# Mutations in an antibody Fv against bacterial dihydrofolate reductase

The target, bacterial dihydrofolate reductase: MSEIKIIAAIDSKRGLAKAGKIPWNLPADRSYFRKHVEDGPVAMGWNTYVSNKYKPYGKGKNIIFTRQREKPDDVAISKDAIRFFSKLKEDIWVAGGGQVYKAALPYATHLYLTRVEGNFQCDVFFPEFEDKFKLAHKEKLKTENNTKYQFEIWERK

The starting Fv, with VH and VL each numbered sequentially: VH: EVQLVESGPALVKPTQTLTLTCSFSGFSMSTRIFAASWIRQPPGKALEWLALIIAGRRDEYITYSSSLKTRLTISKDTSKSQVVLTMTNMDPVDTATYYCARVQLLSSYSGFFFGLWGRGTLVTVSS VL: QPVLTQPPSASGTPGQRVTISCSGSSSNIGYNGVSWYQQVPGTAPKLLIYGNDKRPSGVPDRFSGSKSATSASLAISGLQSEDEADYYCAALADYDDIYFVFGGGTKLTVL

Folding the sequences together gives this model.
Amino acid sequence: MSEIKIIAAIDSKRGLAKAGKIPWNLPADRSYFRKHVEDGPVAMGWNTYVSNKYKPYGKGKNIIFTRQREKPDDVAISKDAIRFFSKLKEDIWVAGGGQVYKAALPYATHLYLTRVEGNFQCDVFFPEFEDKFKLAHKEKLKTENNTKYQFEIWERK
Amino acid sequence: EVQLVESGPALVKPTQTLTLTCSFSGFSMSTRIFAASWIRQPPGKALEWLALIIAGRRDEYITYSSSLKTRLTISKDTSKSQVVLTMTNMDPVDTATYYCARVQLLSSYSGFFFGLWGRGTLVTVSS
Amino acid sequence: QPVLTQPPSASGTPGQRVTISCSGSSSNIGYNGVSWYQQVPGTAPKLLIYGNDKRPSGVPDRFSGSKSATSASLAISGLQSEDEADYYCAALADYDDIYFVFGGGTKLTVL
Repeated sequence: MSEIKIIAAIDSKRGLAKAGKIPWNLPADRSYFRKHVEDGPVAMGWNTYVSNKYKPYGKGKNIIFTRQREKPDDVAISKDAIRFFSKLKEDIWVAGGGQVYKAALPYATHLYLTRVEGNFQCDVFFPEFEDKFKLAHKEKLKTENNTKYQFEIWERK
Repeated sequence: EVQLVESGPALVKPTQTLTLTCSFSGFSMSTRIFAASWIRQPPGKALEWLALIIAGRRDEYITYSSSLKTRLTISKDTSKSQVVLTMTNMDPVDTATYYCARVQLLSSYSGFFFGLWGRGTLVTVSS
Repeated sequence: QPVLTQPPSASGTPGQRVTISCSGSSSNIGYNGVSWYQQVPGTAPKLLIYGNDKRPSGVPDRFSGSKSATSASLAISGLQSEDEADYYCAALADYDDIYFVFGGGTKLTVL
């Protein structure tokens, strides 16, 4: 059985981004992300890939969902995220953005969520998930750069 | 086959602005993400990275050597398949061979690397 | 103060194995792929190794690369007179930003 693992940071309203940017600054969360996706493979939307300056995530295969024909020399392209996840037979990390999370959520087995305290008035949101997933693990509440956050792992019921 | 050719002046006076052009052939900038870089080498000295451009159809990302960033500008001209470097306020210490290189991007292990280099063009800064 | 440190010189005789080191940090060599370049005097640099240990087409298999958490190594087995050149390592400088750094170069002499 393939593990499809979503990794995301969300605010108190499930906010992901504001005006194309992450509105908090959590170096520990960026390190947490890099550590988990290091061995890949990783799937993401075009805007997420571009916001990372075209740098691949981790050491594994990167899959980018886009209808654009252009691509870097060594990344895989898929034009249909829903079809991709419905037929997937391998483990994968899902790194966003909002439309990719929405497409992946019905197939996801795990959610690696960073719960950022506060309302950052985001305009992109993570889908509702609590009716389909149960909390399996949470770490102690932490503070960095005047922002409180907590790492959680949720599993599909 | 992708090829890169540097062009520009061989001699520049102190304080002048240097403009160098890197012409790509065998590769279309309008239908692919591309990345290119400028590197220089003073006579008898080590390679020094100057600038990088990563460009797609709608987006680009540009970085410069931190010590030279206020003097450098890198840009692209997609219609001419060219990447252009300008460097302001040239000084005799800037005498070097200037190389353009294609940067290749890999999704695993990779980092970025300079897969193809031009022949280089010597720029002398002298009164 | 180079971010990547190489010995300024190395030497060997034909047929020997020679190793050139490149010392850095976990944030550059440990995280990012390392590449190696050969520069014969009077010519442009040429790619020898990318992604730590991969050879592009046309590079002999007597050139090999490896790395650890903070350093990288280029090995040349069966040393030949035409291997006399300068050798440079390179990597991105950090986890997040796209800045290249070169090592200071190693002049290899074939005795």

All structures and binding changes described here were computed, not measured.

## VH p.Arg32Pro, VH p.Ser107Ala and VL p.Tyr31Asp

Together, VH p.Arg32Pro (CDR-H1), VH p.Ser107Ala (CDR-H3) and VL p.Tyr31Asp (CDR-L1) were likely a setback. Neither the starting Fv nor this mutant could be placed reliably on the target, so no contacts explained the result. The starting Fv remained the current lead.

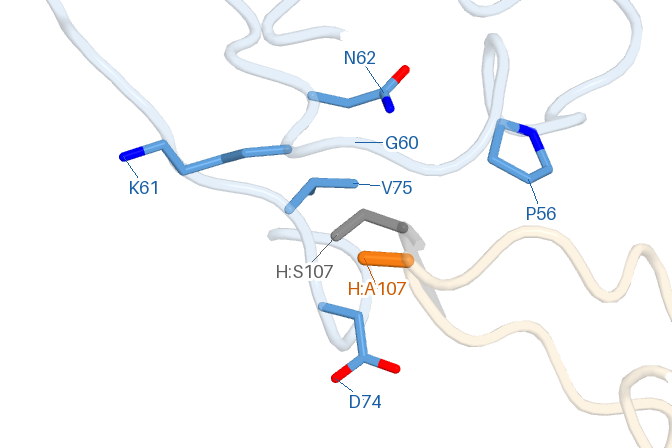
VH p.Ser107Ala near target Lys61, Asn62 and Asp74, with the old side chain gray, the new one orange and target residues blue. Throughout, dashed lines are the polar contacts of just the one model drawn; only those that persist from model to model count as bonds in the text.

## VH p.Gly56Leu

There was reason to expect that VH p.Gly56Leu, in CDR-H2, would weaken binding. Hydrophobic bulk replaced a flexible glycine, but the binding mode stayed uncertain, and the mutation was dropped.

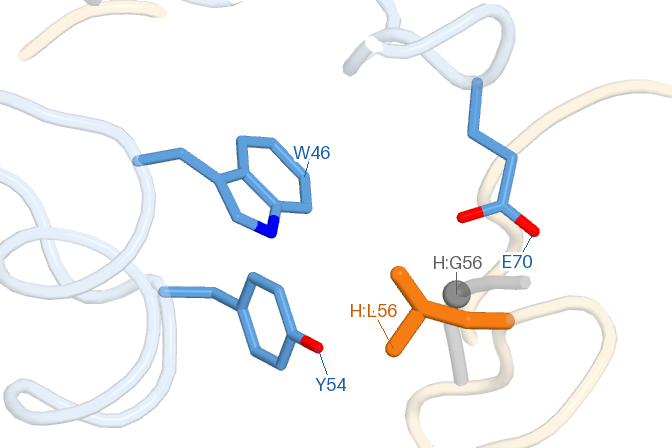
VH p.Gly56Leu near target Trp46, Tyr54 and Glu70.

## VH p.Leu106Trp and VL p.Asp96Trp

What VH p.Leu106Trp (CDR-H3) and VL p.Asp96Trp (CDR-L3) produced was weaker predicted binding. The large aromatic rings brought no dependable interface to interpret, and neither was kept.

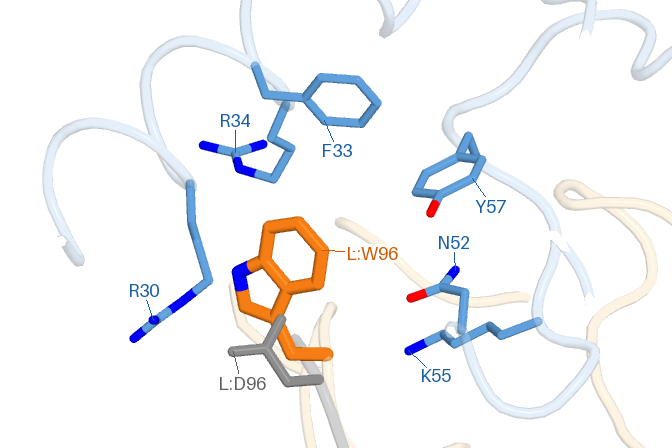
VL p.Asp96Trp near target Arg34, Asn52 and Lys55.

## VH p.Gly56Ser

Compared with the current lead, the mutant carrying VH p.Gly56Ser showed a predicted gain in affinity. A credible complex now emerged, with the serine resting against target Trp46 and hydrogen-bonding to target Tyr54. Given the leucine result, this position seemed to suit a small polar group. The mutant became the current lead.

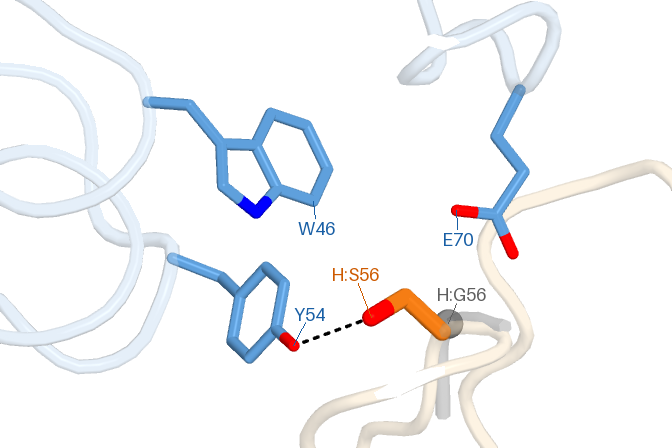
VH p.Gly56Ser beside target Trp46, Tyr54 and Glu70.

## VH p.Ile33Val, VH p.Glu60Gln and VH p.Leu105Gln

The combination of VH p.Ile33Val (CDR-H1), VH p.Glu60Gln (CDR-H2) and VH p.Leu105Gln (CDR-H3) was likely an improvement. Valine kept the isoleucine's packing against target Trp46, Tyr54, Lys71 and Pro72, and both it and VH Thr31 gained backbone hydrogen bonds to the Lys71 backbone. The shorter side chain may have let the loops draw closer.

VH Gln105 hydrogen-bonded to the backbone of target Tyr54 and lay against Pro56, where leucine had made only glancing contacts. VH residue 60 stayed peripheral. Some contacts were lost, including a hydrogen bond from VH Ser107 to target Asp74. All three mutations were carried forward, their individual contributions unresolved.

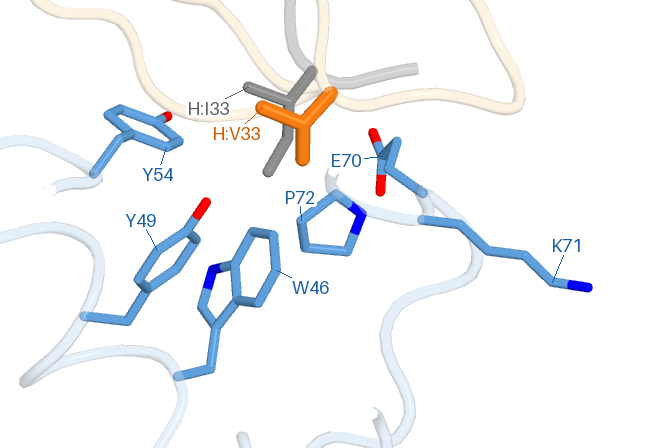
VH p.Ile33Val among target Trp46, Tyr54, Lys71 and Pro72.

## VH p.Thr31Arg, VH p.Tyr61Lys and VL p.Tyr95His

VH p.Thr31Arg (CDR-H1), VH p.Tyr61Lys (CDR-H2) and VL p.Tyr95His (CDR-L3) were expected to make binding much weaker. VH Thr31 had paired with the backbone of target Lys71, VH Tyr61 had packed against target Lys53 and Tyr54, and VL Tyr95 had brushed target Arg34 and Lys55. The mutant had no reliable binding mode. Added positive charge near target lysines was one possible cause, and the set was discarded.

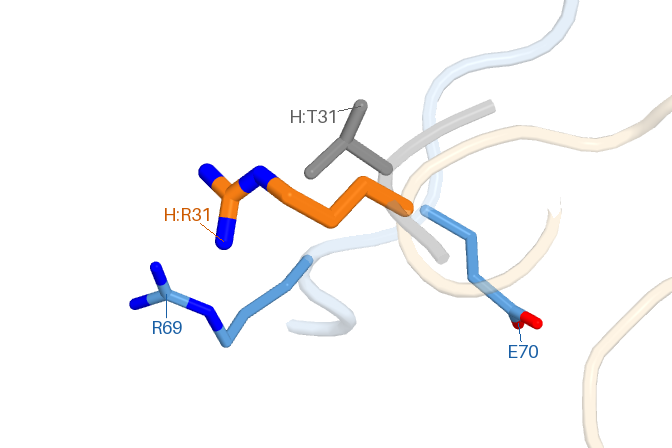
VH p.Thr31Arg near target Arg69 and Glu70.

## VH p.Gln104Arg and VH p.Ser110Thr

In CDR-H3, VH p.Gln104Arg and VH p.Ser110Thr yielded tighter predicted binding. Glutamine had only grazed target Asp73, whereas arginine lay against it and formed a salt bridge. Threonine gave up the serine's faint contacts with target Pro56 and Gly58, and VH Ser56 added a backbone hydrogen bond to target Tyr54. Charge pairing with the acidic loop was a plausible explanation, though untested alone. Both mutations entered the current lead.

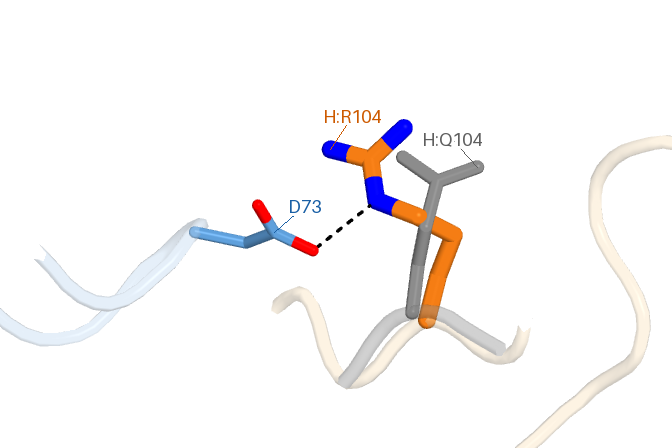
VH p.Gln104Arg beside target Asp73.

## VH p.Leu106Arg and VH p.Ser107Gln

Relative to the current lead, the Fv carrying VH p.Leu106Arg and VH p.Ser107Gln gained predicted affinity. Arginine packed against target Asp74, as leucine had. Where serine had scarcely reached Asp74, glutamine packed against it and target Lys61, hydrogen-bonded to the backbone of strand residue Asn62, and bonded to Asp74 through its own backbone.

VH Gln105 and VL Asp96 gained backbone hydrogen bonds to target Asp73 and Lys55, respectively, although VH Arg102 lost its salt bridge to Asp73. Both mutations were retained.

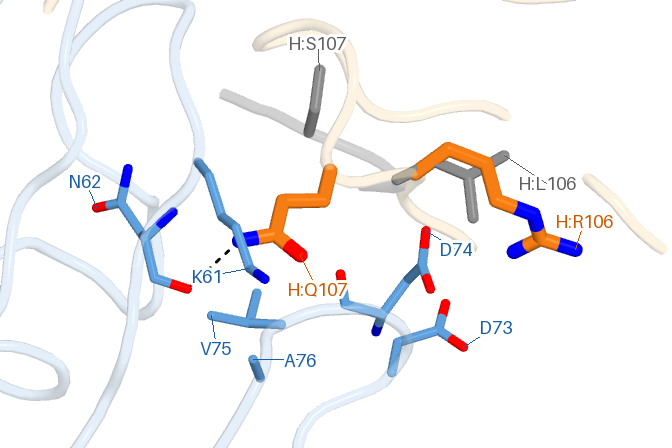
VH p.Leu106Arg and VH p.Ser107Gln near target Lys61, Asn62, Asp73 and Asp74.

## VH p.Gln107Lys

On its own, VH p.Gln107Lys was likely a step backward. Lysine kept the backbone hydrogen bond to target Asp74 but lost the glutamine's packing and its bond to target Asn62, and VH Arg106 no longer packed against Asp74. A neutral amide apparently suited this spot beside target Lys61 better than another positive charge. Glutamine stayed.

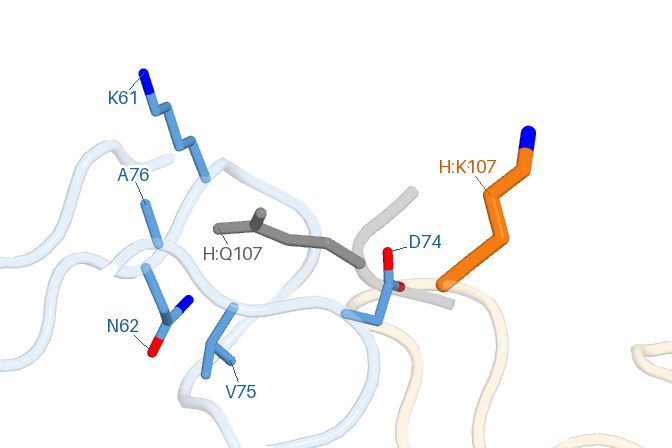
VH p.Gln107Lys near target Lys61, Asn62 and Asp74.

## VH p.Thr31Lys and VH p.Val33Lys

There was reason to expect that VH p.Thr31Lys and VH p.Val33Lys would weaken binding greatly. VH Lys33 gained a hydrogen bond to target Tyr49 and a salt bridge to Asp74, but lost the valine's packing against Trp46 and Lys71. Both mutated positions lost their backbone pairing with target Lys71, and CDR-H3 lost backbone bonds to Asp73 and Asp74. The new salt bridge seemed poor compensation for that close fit, and the pair was rejected.

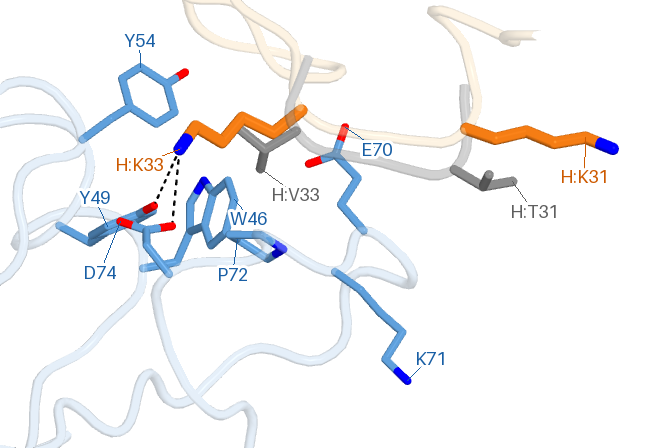
VH p.Thr31Lys and VH p.Val33Lys near target Trp46, Tyr49, Lys71 and Asp74.

## VL p.Tyr31Asp

Tested alone in the current lead, VL p.Tyr31Asp left predicted binding essentially unaltered. Tyrosine had only skimmed target Glu38 and Lys59, and aspartate made no lasting contact, as might be expected at the rim of an interface. Tyrosine was kept.

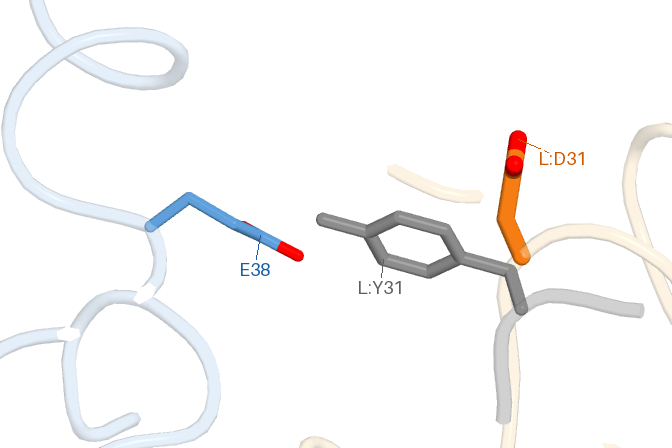
VL p.Tyr31Asp near target Glu38.

## VH p.Tyr61Asp and VH p.Ser108Asp

Compared with the current lead, the mutant bearing VH p.Tyr61Asp and VH p.Ser108Asp (CDR-H3) showed a large predicted loss of affinity. VH residue 61 still packed against target Lys53 and Tyr54, and VH residue 108 still grazed target Lys59, but neither aspartate formed a salt bridge. VL Asp96 lost a backbone hydrogen bond to target Lys53. These modest changes hardly explained the drop, though removing the broad aromatic ring may have contributed. Neither mutation advanced.

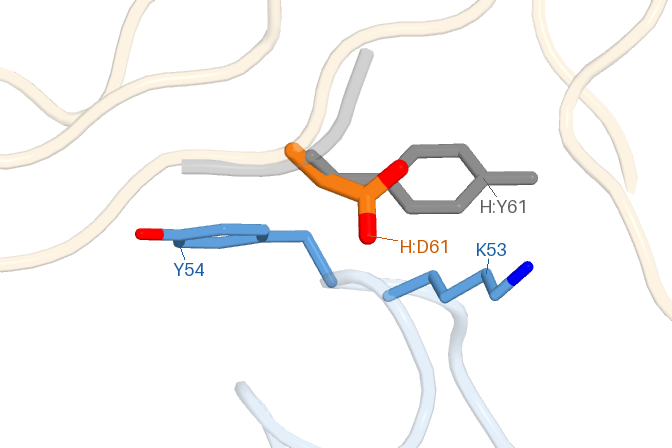
VH p.Tyr61Asp beside target Lys53 and Tyr54.

## VH p.Asp59Leu

VH p.Asp59Leu, in CDR-H2, was likely a major setback. Leucine preserved the aspartate's packing against target Val50 and its backbone hydrogen bond to Tyr54. Farther away, VH Arg102 and VH Arg106 gained salt bridges to target Asp73 and Asp74, while VH Gln105 and VH Gln107 lost their backbone bonds to those residues and VH Val33 stopped packing against target Lys71. The local contacts offered no explanation, but aspartate may have helped seat the whole Fv. It was retained.

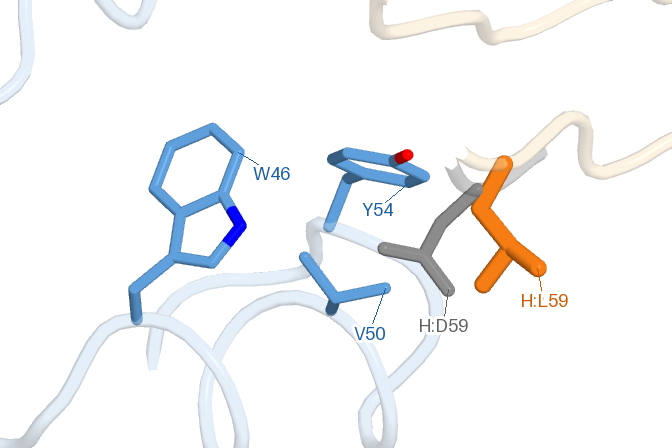
VH p.Asp59Leu near target Trp46, Val50 and Tyr54.

## VH p.Val33Leu and VH p.Ile54Leu

VH p.Val33Leu and VH p.Ile54Leu (CDR-H2) were expected to make binding far weaker. VH Leu54 packed against target Tyr54, as isoleucine had. VH Leu33, however, lost the valine's packing against target Trp46 and Lys71, along with its backbone bond. Isoleucine and valine had both reached those residues, while lysine and leucine had not, suggesting a need for β-branching at VH position 33. The current lead was unchanged.

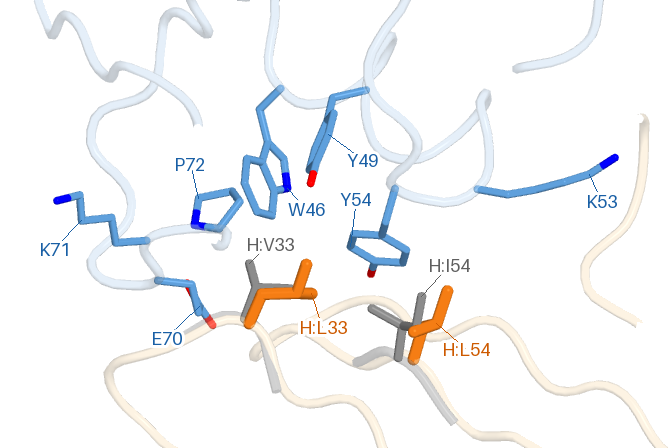
VH p.Val33Leu and VH p.Ile54Leu near target Trp46, Tyr54, Lys71 and Pro72.

## VH p.Arg104Leu, VH p.Gln107Thr and VL p.Tyr95Glu

What VH p.Arg104Leu, VH p.Gln107Thr and VL p.Tyr95Glu produced was weaker predicted binding. Leucine forfeited the salt bridge to target Asp73, and the short threonine lost the hydrogen bonds to target Asn62 and Asp74. Glutamate gave up the packing against target Arg34 and the backbone bond to Lys55 that VL Tyr95 had by then acquired. Any of these losses could have mattered, and the mutant was set aside.

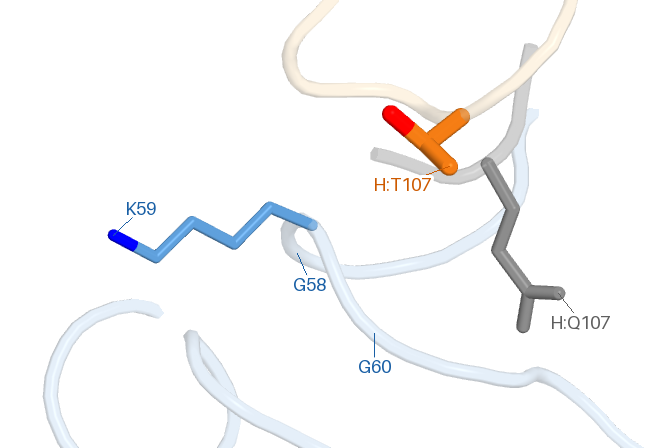
VH p.Gln107Thr near target Gly58, Lys59 and Gly60, with the old binder superposed on the new pose.

## The final design

The best design overall carried p.Ile33Val, p.Gly56Ser, p.Glu60Gln, p.Gln104Arg, p.Leu105Gln, p.Leu106Arg, p.Ser107Gln and p.Ser110Thr, all in VH. It had a confidently modelled interface and was predicted to bind far better than the starting Fv.

Its sequence was: VH: EVQLVESGPALVKPTQTLTLTCSFSGFSMSTRVFAASWIRQPPGKALEWLALIIASRRDQYITYSSSLKTRLTISKDTSKSQVVLTMTNMDPVDTATYYCARVRQRQSYTGFFFGLWGRGTLVTVSS VL: QPVLTQPPSASGTPGQRVTISCSGSSSNIGYNGVSWYQQVPGTAPKLLIYGNDKRPSGVPDRFSGSKSATSASLAISGLQSEDEADYYCAALADYDDIYFVFGGGTKLTVL

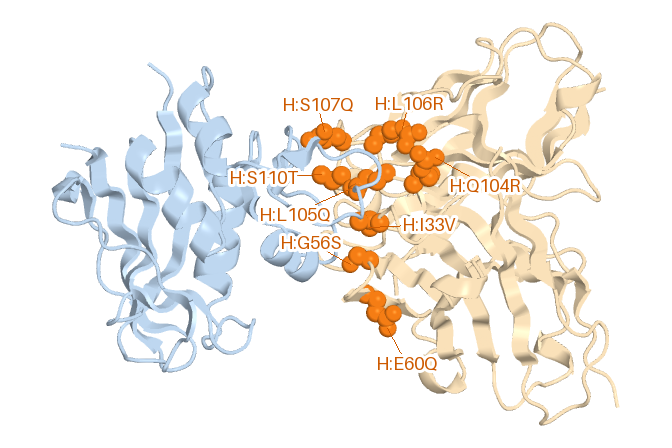
The whole final complex, with the target pale blue, the binder pale orange and side chains that differ from the start as orange spheres.

## What the predictions favored

Around target Trp46 and Tyr54, the predictions favored a close fit: small, polar VH Ser56, and compact, β-branched VH Val33, which joined VH Thr31 in pairing with the target Lys71 backbone. They also favored keeping VH Asp59 beside target Val50 and, less certainly, aromatic VH Tyr61 against target Lys53 and Tyr54.

At the target's acidic Asp73 and Asp74, the preferred CDR-H3 offered arginines at VH 104 and 106, backbone hydrogen bonds from VH Gln105 and VH Gln107, and a neutral amide at VH 107 reaching target Asn62. The target's basic Arg34, Lys53 and Lys55 were met by the unchanged CDR-L3, with VL Tyr95 and VL Ile98 packing and VL Asp96 and VL Asp97 forming salt bridges.

The predictions argued against leucine at VH 56 or 59 and lysine at VH 107 and, from combined mutants only, against long side chains at VH 31 and 33 or removal of the ring at VH 61. Mutants that gained salt bridges while losing packing and backbone hydrogen bonds were predicted to bind much more weakly.